The target is a HicB family protein from the bacterium Lichenibacterium minor, possibly one domain of a longer chain. Proteins of this family typically act as the antitoxin half of a toxin-antitoxin pair.

Target sequence: MKPYIGIVHHDAGSAYGVTFPDASGCFSASDTIDDVFVTAEEALGLWLETAAAEMSAIPQPRDLSVLRCDAHWVESFADAAFVIAVPSPARAFHVAA

The site has three parts. A helix offers Leu48, Glu49, Ala52, Ala53 and Glu54, and runs into a loop from Met55 to Pro61. The chain start adds Met1, with Tyr4 close by. A second loop, Arg91 to Ala96, lines another edge and carries Phe93. The surface is largely greasy, with small alanines between bulkier side chains, a few polar groups and one prominent positive charge, Arg91.

The binder is an antibody Fv, a VH paired with a VL, and each chain is numbered sequentially from its first residue.

Starting design: VH: QVQLVQSGAEVKKPGSSVKVSCKASGGTINDYTFSWVRQAPGQGLEWMGWITPLFGVINYAQKFQGRVIITADESSNTAYMELNSLKSEDTAVYYCAKAGIQTTGELIWIFDRYLDIWGQGTMVTVSS VL: DIVLTQTPLSLPVSLGDQASISCRSSQSLLYSDGNTYLHWYLQKPGQSPKLLIYKASNRASGVPDRFSGSGSGTDFTLKISRVEAEDLGVYFCSQKVSGSTVTFGAGTKLELK

In silico complex, binder last:
Amino acid sequence: MKPYIGIVHHDAGSAYGVTFPDASGCFSASDTIDDVFVTAEEALGLWLETAAAEMSAIPQPRDLSVLRCDAHWVESFADAAFVIAVPSPARAFHVAA
Amino acid sequence: QVQLVQSGAEVKKPGSSVKVSCKASGGTINDYTFSWVRQAPGQGLEWMGWITPLFGVINYAQKFQGRVIITADESSNTAYMELNSLKSEDTAVYYCAKAGIQTTGELIWIFDRYLDIWGQGTMVTVSS
Amino acid sequence: DIVLTQTPLSLPVSLGDQASISCRSSQSLLYSDGNTYLHWYLQKPGQSPKLLIYKASNRASGVPDRFSGSGSGTDFTLKISRVEAEDLGVYFCSQKVSGSTVTFGAGTKLELK
């Protein structure tokens, strides 16, 4: 599974906030830049798990080049501090013998 | 054509465990959701749980929570159901059955909510 | 859990009869996507269940057109226009509206008089 693109926003004196164009309603926040990837991965993992458990339709992750051209996200990308690629968590039941 | 082939019949003593396998052929398990359904002799169908291997999501029926373990192995293309602490009332035929995950349209996974292909069933007899 | 109530539990017929089986749900089976997630399975003697009807009214591949499903909300019917010997067995309705659970009706045994 391809990673989901996360858009990171940070104003001085505030937390790092992450939104996911292809995981609508998935958000994470962290107090430090060092925690951004861990909190985003945890939030994305929970979002995917919840959506699959409800059997909701799940958008597949789009490439950054496609997302930058999406009118819904242009302003969010323009305001971003940086952009991350967040892998989906490893499947817990898939165990090598 | 997708087929689900289950492991053979088992005779077990009370208190033991059983693990039933369900091997998919003609497709990959990441394209499916698998349910386990049992049927006691002369009785109806009882859902035990499902697994969605693509996302690593498992849901157990409340009655079986704590006694059932449902797993999948991508490398062998096989789903498994293990039932622990067996009792005589666990004597039943155990079925695996699959629902599709559609990827049609604009790169969206859509879950089918019906069981279109069933395995042949595995008789598990629990006797003292 | 959503409870499905099937009537009758036993339906004696002669070959060539029309048969009608009812399934009533404790809650609406209409999902937010506009689909109704009520399904019908047939289990012939000594066999695994086989999908007949999905989403209330859609025949599965290979199912003869003498089988039809209808209904909405909480009340559903499976009809067989002319019963053949291969149609004998137990019919189950099933639902999966919310993503976490699956339930089955108790079954209706279609059998010869």
């Amino acid at each position: 599974m391809k990673p989901y693109i996360g858009i990171v926003h940070h104003d001085a004196g505030s937390a790092y906030g992450v939104t996911f164009p292809d995981a609508s309603g998935c958000f994470s926040a962290s107090d430090t830049i060092d925690d951004v990837f861990v909190t985003a991965e945890e939030a994305l993992g929970l979002w995917l798990e919840t959506a699959a458990a409800e059997m909701s339709a799940i958008p597949q992750p789009r490439d950054l080049s496609v997302l930058r051209c999406d009118a819904h996200w242009v302003e969010s990308f323009a305001d971003a501090a940086f952009v991350i690629a967040v892998p989906s968590p490893a499947r817990a039941f898939h165990v090598a013998a | 054509q997708v087929q689900l082939v289950q492991s053979g019949a088992e005779v077990k003593k009370p208190g033991s465990s059983v693990k039933v396998s369900c091997k998919a052929s003609g497709g990959t398990i990441n394209d499916y959701t698998f349910s386990w359904v049992r049927q006691a002799p002369g009785q109806g169908l009882e859902w035990m749980g499902w697994i969605t291997p693509l996302f690593g999501v498992i849901n157990y029926a409340q009655k079986f929570q704590g006694r059932v373990i449902i797993t999948a192995d991508e490398s062998s293309n096989t789903a498994y159901m293990e039932l622990n602490s067996l009792k005589s009332e666990d004597t039943a035929v155990y079925y695996c059955a699959k629902a599709g995950i559609q990827t049609t349209g604009e790169l969206i996974w859509i879950f089918d909510r019906y069981l279109d292909i069933w395995g042949q069933g595995t008789m598990v007899t629990v006797s003292s | 859990d959503i409870v499905l109530t099937q009537t009758p539990l036993s339906l004696p017929v002669s070959l060539g009869d029309q048969a009608s089986i009812s399934c009533r749900s404790s809650q609406s089976l209409l999902y937010s996507d506009g689909n109704t997630y009520l399904h019908w399975y047939l289990q012939k003697p000594g066999q695994s269940p086989k999908l007949l009807i999905y989403k209330a009214s859609n025949r599965a591949s290979g199912v003869p057109d003498r089988f039809s499903g209808s209904g909405s909300g909480t009340d559903f019917t499976l009809k067989i226009s002319r019963v053949e010997a291969e149609d004998l067995g137990v019919y189950f309705c099933s639902q999966k509206v919310s993503g976490s659970t699956v339930t089955f009706g108790a079954g209706t045994k279609l059998e010869l008089k």

VH does most of the work. In CDR-H2, Trp50, Ile51, Leu54, Phe55 and Val57 lie against the target, and in CDR-H3, Leu107 to Arg113 cover the helix end and the loop after it. VL contributes Lys96, which rests on the target's Met55. Structures and changes in binding are both a model's computed expectations; nothing here has been measured. Each step below is compared with the parent, the best design so far.

## Step 1: VH threonine 28 to serine

Thr28 sits in CDR-H1 and has no steady contact with the target. The replacement trims one methyl group and keeps the hydroxyl. Under it, the interface is predicted to become neither stronger nor weaker. Ser28 makes no steady contact either, so a small change away from the target probably has little to act on. The parent stays as it is.

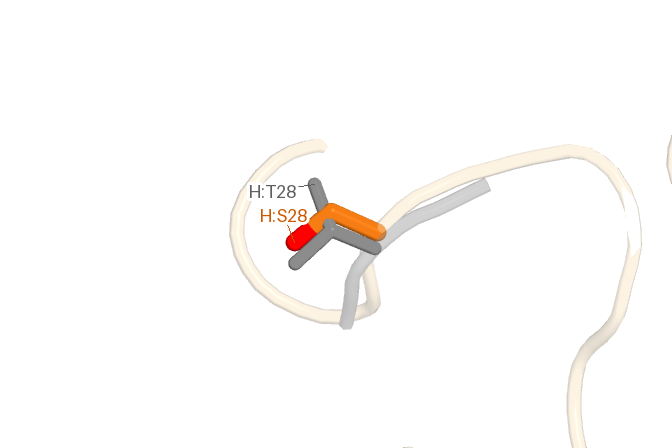
Close-up of VH threonine 28 to serine, with the old side chain gray and the new one orange; target residues, blue in these close-ups, are all too far away to be drawn. Only one of the repeated predictions is pictured each time, with dashes for its possible hydrogen bonds; the discussion ignores those that don't recur across predictions.

## Step 2: VH tryptophan 109 to tyrosine

Trp109, in CDR-H3, lies over the target's Met1, Ile58, Gln60 and Pro61, and its backbone shares a hydrogen bond with the backbone of Ile58. Scoring the replacement suggests much poorer binding to the target. Tyr109 keeps the backbone bond and still touches Met1, Ile58 and Gln60, but loses Pro61. Elsewhere, Arg113 gains contact with Met55 while Ala72 loses Phe93. The likely reason is size: tyrosine's smaller ring covers less of this greasy patch. The parent is kept.

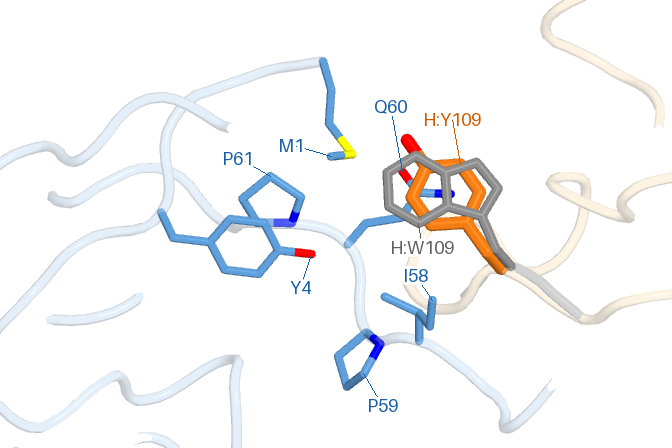
Close-up of VH tryptophan 109 to tyrosine, with target residues Met1, Tyr4, Ile58, Pro59, Gln60 and Pro61.

## Step 3: VH leucine 107 to threonine

Leu107, also in CDR-H3, shares a backbone-to-backbone hydrogen bond with the target's Gln60 and rests its side chain on the same residue. Carrying threonine here, the binder is predicted to be unchanged in binding relative to the parent. The backbone bond survives and the side-chain contact goes. Asn30 also loses its hydrogen bond to Arg91, and Ile108 its contact with Ala57. The contacts alone would suggest a cost, and they don't explain why none is predicted. The parent remains.

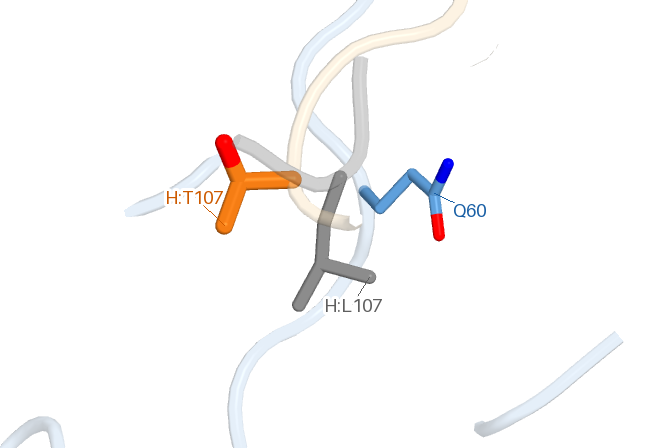
Close-up of VH leucine 107 to threonine, with target residue Gln60.

## Step 4: VH leucine 107 to glycine

The same leucine is now replaced by glycine, which has no side chain to lay on Gln60. So, the glycine variant versus the parent: the variant is predicted to bind tighter. Gly107 keeps the backbone bond to Gln60, and nearby Ile110 picks up a contact with Ala57. The backbone bond may be what matters here, with leucine's greasy side chain gaining little from a polar glutamine. This variant becomes the new parent, so position 107 is glycine from here on.

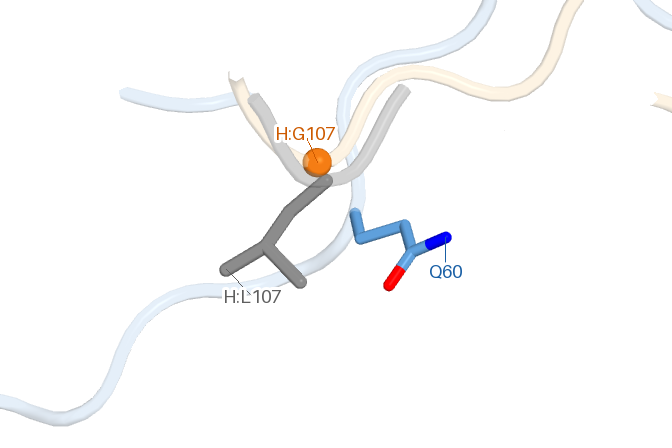
Close-up of VH leucine 107 to glycine, with target residue Gln60.

## Step 5: VH phenylalanine 111 to leucine

Phe111, in CDR-H3, packs against Ala52, Met55 and Ile58, where the target's helix gives way to its loop. Predicted affinity following the replacement turns out lower. Leu111 holds on to Ala52 and Ile58 and gains a backbone hydrogen bond with Ser56, but its contact with Met55 is gone. Around it, Trp50 loses Ala53 and Met55, and Val57 moves from Ala52 to Leu48. Asn59 gains a hydrogen bond to the backbone of Glu49, and the backbone of Ile108 gains one to Gln60. The new hydrogen bonds apparently don't make up for the lost aromatic bulk. The parent is unchanged.

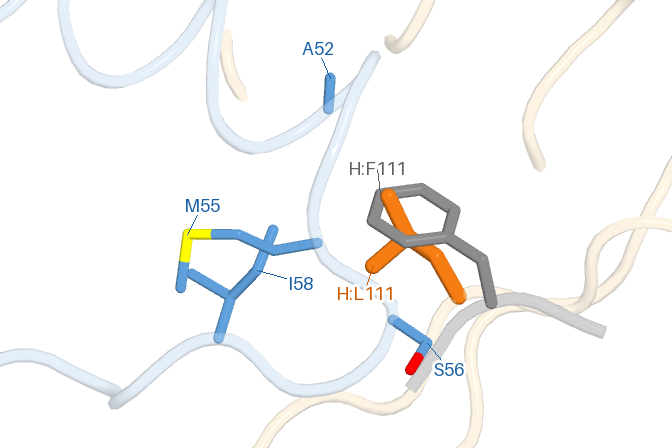
Close-up of VH phenylalanine 111 to leucine, with target residues Ala52, Met55, Ser56 and Ile58.

## Step 6: VH leucine 54 to asparagine

Leu54, in CDR-H2, has only light contact with the target's Met1 and Arg91. Under the replacement, the interface is expected to become weaker. Asn54 forms hydrogen bonds to Arg91 through both its backbone and its side chain, yet no longer touches Met1. A polar side chain is probably a poorer neighbor for greasy Met1, and the added bonds don't repay that in the model. The parent holds.

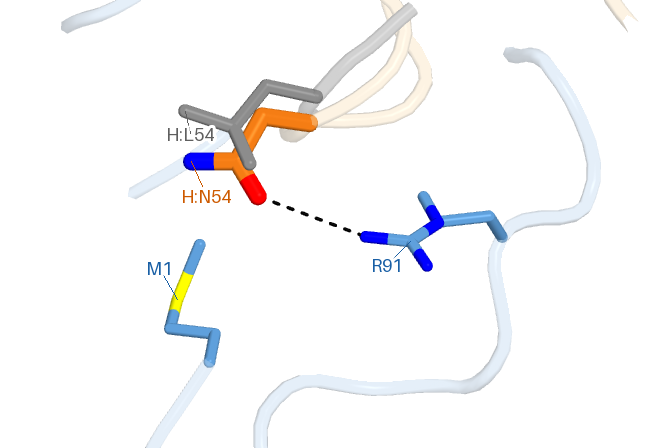
Close-up of VH leucine 54 to asparagine, with target residues Met1 and Arg91.

## Step 7: VH tryptophan 109 to tyrosine, with glycine at 107

This replacement returns, now in a parent with Gly107. Trp109 still covers Met1, Ile58, Gln60 and Pro61 and bonds to Ile58 through its backbone. Scoring tyrosine here suggests much poorer binding to the target. Tyr109 keeps the backbone bond and its contacts with Ile58 and Gln60, but loses both Met1 and Pro61. The smaller ring again seems unable to cover the patch, whichever residue sits at 107. The parent stands.

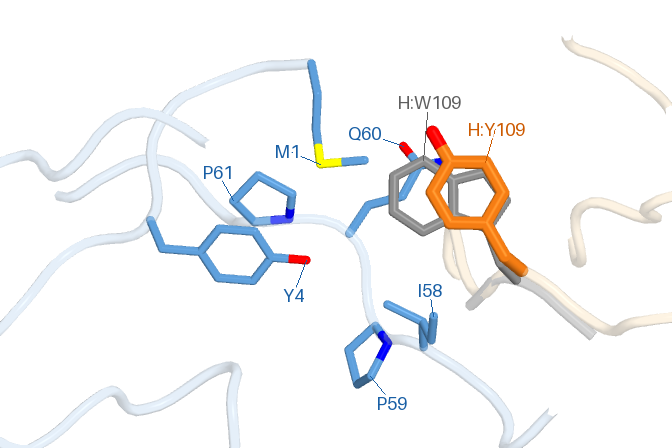
Close-up of VH tryptophan 109 to tyrosine in the glycine 107 parent, with target residues Met1, Tyr4, Ile58, Pro59, Gln60 and Pro61.

## Step 8: VH arginine 113 to serine

Arg113, near the end of CDR-H3, uses its side chain to hydrogen-bond to the target's backbone at Glu54 and Met55, and it also lies against Met55. Carrying serine, the binder is predicted to be badly impaired in binding relative to the parent. Ser113 makes no steady contact, and the whole pose shifts. Trp50 loses Met55, and Val57 trades Ala52 and Ala53 for Leu48. The backbone of Phe55 finds a hydrogen bond to Ser88, and VL Tyr31 finds one to the backbone of Glu54. Serine is probably too short to replace arginine's reach. The parent is retained.

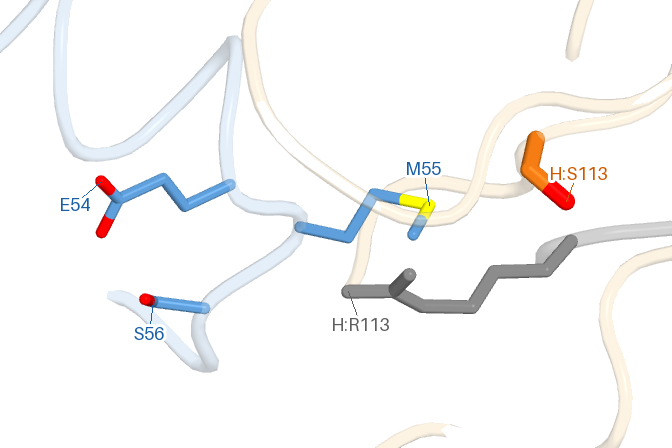
Close-up of VH arginine 113 to serine, with target residues Glu54, Met55 and Ser56.

## Step 9: VH glycine 107 to proline and VH tryptophan 109 to phenylalanine

Two replacements come together in CDR-H3. Gly107 holds its backbone bond to Gln60; Trp109 covers Met1, Ile58, Gln60 and Pro61 and bonds to the backbone of Ile58. So, the double variant versus the parent: the variant is predicted to bind far weaker. Both backbone bonds persist, and Phe109 loses only Pro61. Thr103 loses its hydrogen bond to Gln60, and Ile110 its contact with Ala57. Phenylalanine is smaller than tryptophan, which may contribute, but the pair can't be separated. The parent carries on.

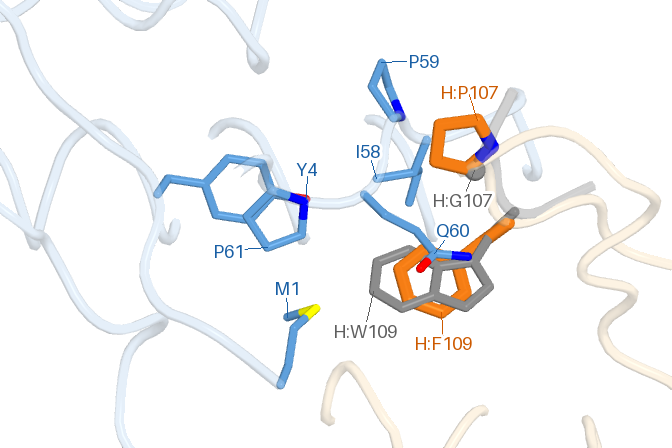
Close-up of VH glycine 107 to proline and VH tryptophan 109 to phenylalanine, with target residues Met1, Tyr4, Ile58, Pro59, Gln60 and Pro61.

## Step 10: VH isoleucine 51 to aspartate and VH glycine 107 to glutamine

Ile51, in CDR-H2, rests on the target's Phe93, while Gly107 keeps its backbone bond to Gln60. Predicted affinity following the two replacements turns out much lower. Asp51 gives up Phe93 for a salt bridge with Arg91, and Gln107 retains the backbone bond. Tyr60 gains a backbone hydrogen bond with Ala96, and Ile110 loses Ala57. Placing a charge where a greasy residue met Phe93 is a plausible cost, though glutamine's share is unknown. The parent is not replaced.

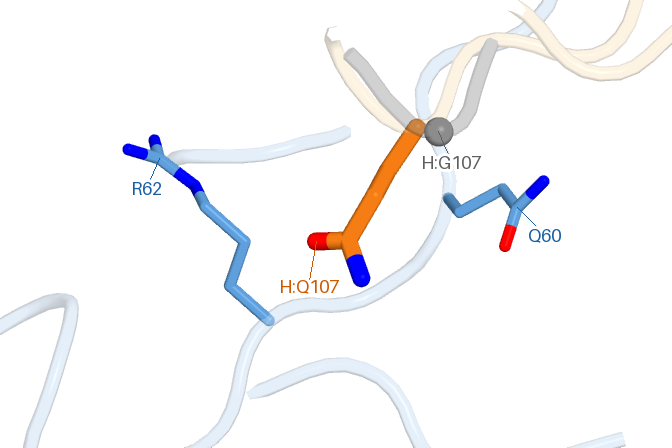
Close-up of VH glycine 107 to glutamine, with target residues Gln60 and Arg62.

## Step 11: VH leucine 54 to isoleucine and VH phenylalanine 55 to leucine

These neighbors sit in CDR-H2. Leu54 lightly meets Met1 and Arg91; Phe55 packs against Met1, Ala52 and Ile58. Under the paired replacements, the interface is predicted to become much weaker. Ile54 keeps only a light touch on Met1, and Leu55 reaches Met1 but neither Ala52 nor Ile58. Val57 swaps Ala53 for Leu48, and Phe111 loses Ala52. The loss of phenylalanine's bulk may matter most, but the two changes were not tested apart. The parent is kept.

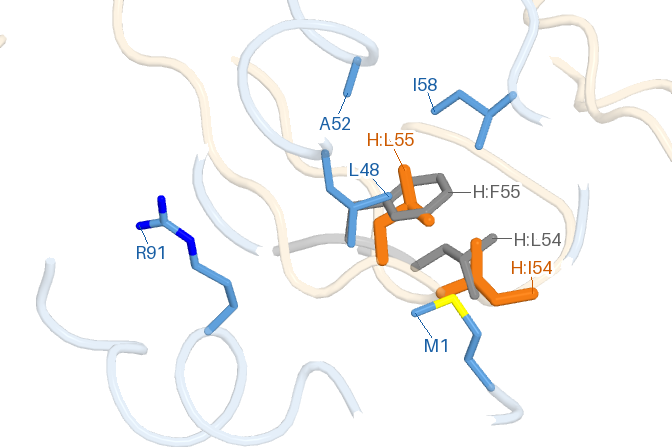
Close-up of VH leucine 54 to isoleucine and VH phenylalanine 55 to leucine, with target residues Met1, Leu48, Ala52, Ile58 and Arg91.

## Step 12: VH glycine 107 to asparagine and VL tyrosine 31 to histidine

One replacement falls in each chain. VH Gly107 makes its backbone bond to Gln60, and VL Tyr31, in CDR-L1, has slight contact with the target's Glu54. Scoring the pair suggests poorer binding to the target. Asn107 keeps the backbone bond, while His31 has no steady contact. Little else separates the two interfaces, so the contacts don't show which change is responsible. The parent remains in place.

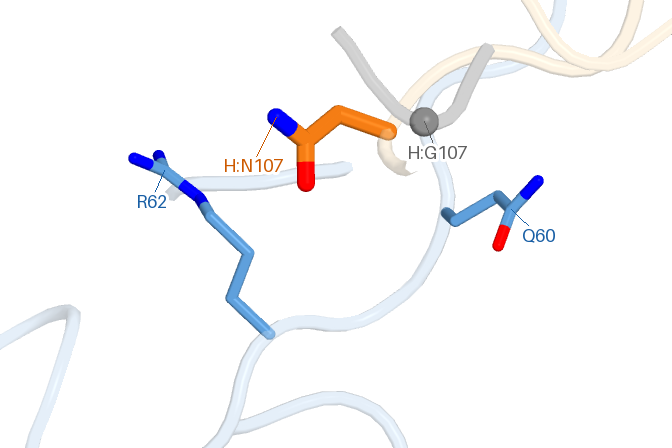
Close-up of VH glycine 107 to asparagine, with target residues Gln60 and Arg62.

## Step 13: VH phenylalanine 55 to tryptophan and VH arginine 113 to serine

Phe55 packs against Met1, Ala52 and Ile58, and Arg113 reaches the backbone of Glu54 and Met55. Carrying both replacements, the binder is predicted to be severely impaired in binding relative to the parent. The model doesn't settle on a trustworthy arrangement, so no new contacts can be read. Serine at 113 is predicted to be very costly by itself and may account for much of this; the effect of tryptophan at 55 stays open. The parent is unchanged.

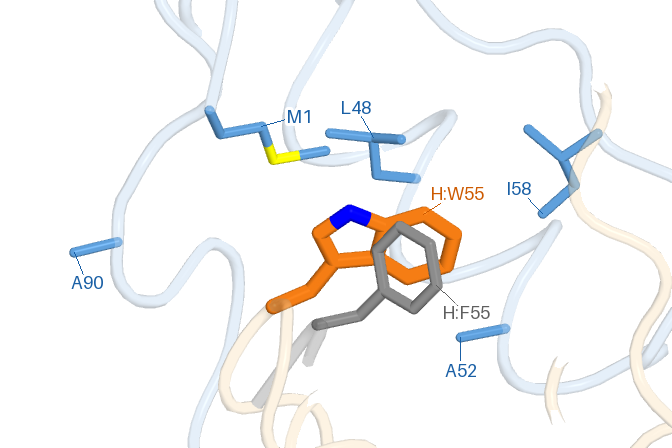
Close-up of VH phenylalanine 55 to tryptophan, with target residues Met1, Leu48, Ala52, Ile58 and Ala90.

## Step 14: VH glycine 107 to asparagine and VH phenylalanine 111 to proline

Gly107 contributes its backbone bond to Gln60, and Phe111 its packing on Ala52, Met55 and Ile58. So, the double variant versus the parent: the variant is predicted to bind far weaker. Again the modelled placement is too uncertain for its contacts to be read. Proline lacks phenylalanine's aromatic ring, a likely handicap, but the two changes can't be told apart. The parent stays.

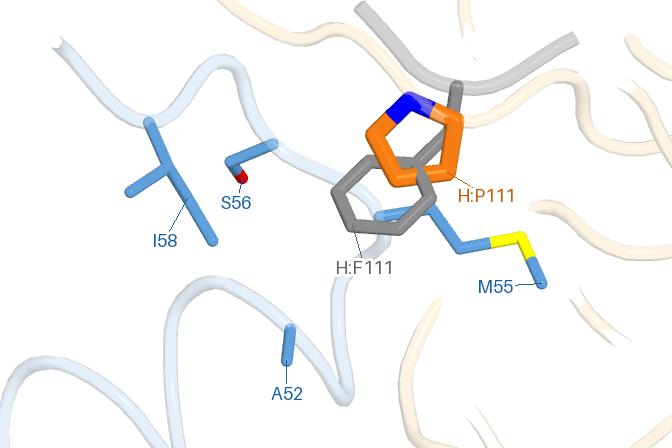
Close-up of VH phenylalanine 111 to proline, with target residues Ala52, Met55, Ser56 and Ile58.

## Step 15: VH phenylalanine 111 to isoleucine

Phe111 is replaced alone, again giving up its place on Ala52, Met55 and Ile58. Predicted affinity following this replacement turns out lower. Ile111 keeps Ala52 and Ile58, gains a backbone bond with Ser56 and loses Met55, just as leucine does. The pose shifts, and the surrounding changes also match: Trp50 lets go of Ala53 and Met55, and Val57 moves from Ala52 to Leu48. An aliphatic side chain of either shape seems too small to replace the aromatic ring. The parent holds.

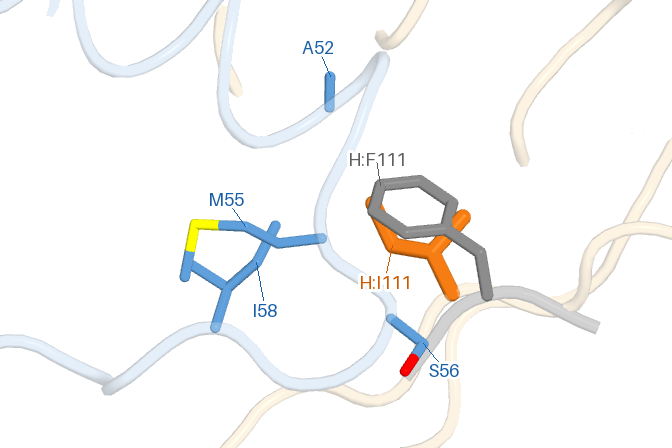
Close-up of VH phenylalanine 111 to isoleucine, with target residues Ala52, Met55, Ser56 and Ile58.

## Step 16: VH glycine 105 to glutamate and VL lysine 96 to glutamine

Gly105, in CDR-H3, has no steady contact with the target. VL Lys96, in CDR-L3, rests on Met55. Under these two replacements, the interface is predicted to become stronger. Glu105 still makes no steady contact, and Gln96 only grazes Met55. The contacts therefore don't explain the gain, and it can't be assigned to either change. This variant becomes the new parent.

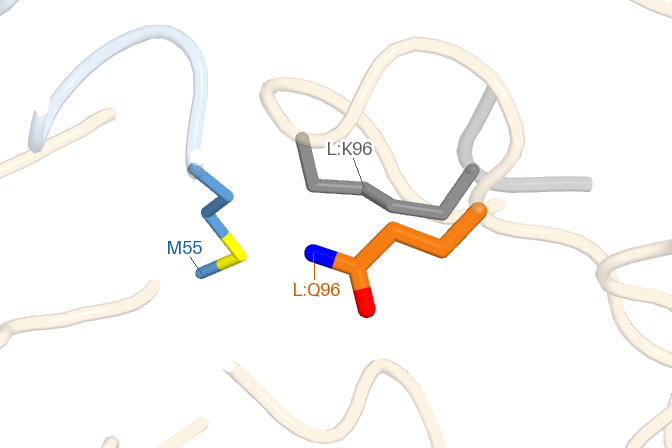
Close-up of VL lysine 96 to glutamine, with target residue Met55.

## The design that stands at the end

The best design is the one from step 16. It differs from the start by VH leucine 107 to glycine, VH glycine 105 to glutamate and VL lysine 96 to glutamine, and it is predicted to bind far better than the starting design.

Final design: VH: QVQLVQSGAEVKKPGSSVKVSCKASGGTINDYTFSWVRQAPGQGLEWMGWITPLFGVINYAQKFQGRVIITADESSNTAYMELNSLKSEDTAVYYCAKAGIQTTEEGIWIFDRYLDIWGQGTMVTVSS VL: DIVLTQTPLSLPVSLGDQASISCRSSQSLLYSDGNTYLHWYLQKPGQSPKLLIYKASNRASGVPDRFSGSGSGTDFTLKISRVEAEDLGVYFCSQQVSGSTVTFGAGTKLELK

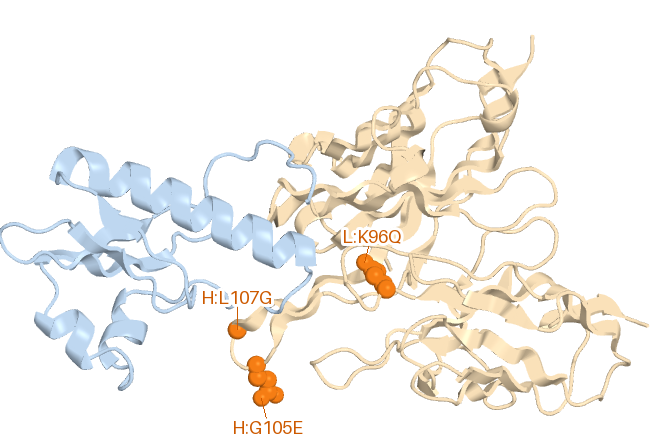
The whole final complex, with the target pale blue, the binder pale orange and the side chains that differ from the start shown as orange spheres.

## What this target wants from a binder

The predictions favor a broad, greasy VH surface with large aromatic residues at its center. VH position 109 wants tryptophan, to cover Met1, Ile58, Gln60 and Pro61; tyrosine is much worse in both settings tried, and phenylalanine fails in company with proline at 107. Position 111 wants phenylalanine against the helix end, since leucine and isoleucine each weaken the predicted binding.

In CDR-H2, position 54 favors leucine over asparagine. Phenylalanine at 55 and isoleucine at 51 look well suited to their greasy neighbors, though their replacements were tried only in pairs. Position 113 needs a long side chain that can hydrogen-bond to the target's backbone, and arginine does this where serine can't.

Position 107 appears to work mainly through its backbone. Glycine is preferred to leucine, and threonine is no better than leucine; proline, glutamine and asparagine appear only in weaker combinations, so their own effects are uncertain. Glutamate at VH 105 with glutamine at VL 96 is favored as a pair, for reasons the contacts don't reveal.

What to avoid is shrinking the aromatic residues at 109 and 111, shortening Arg113, or counting on new polar bonds to Arg91 to repay lost greasy contact.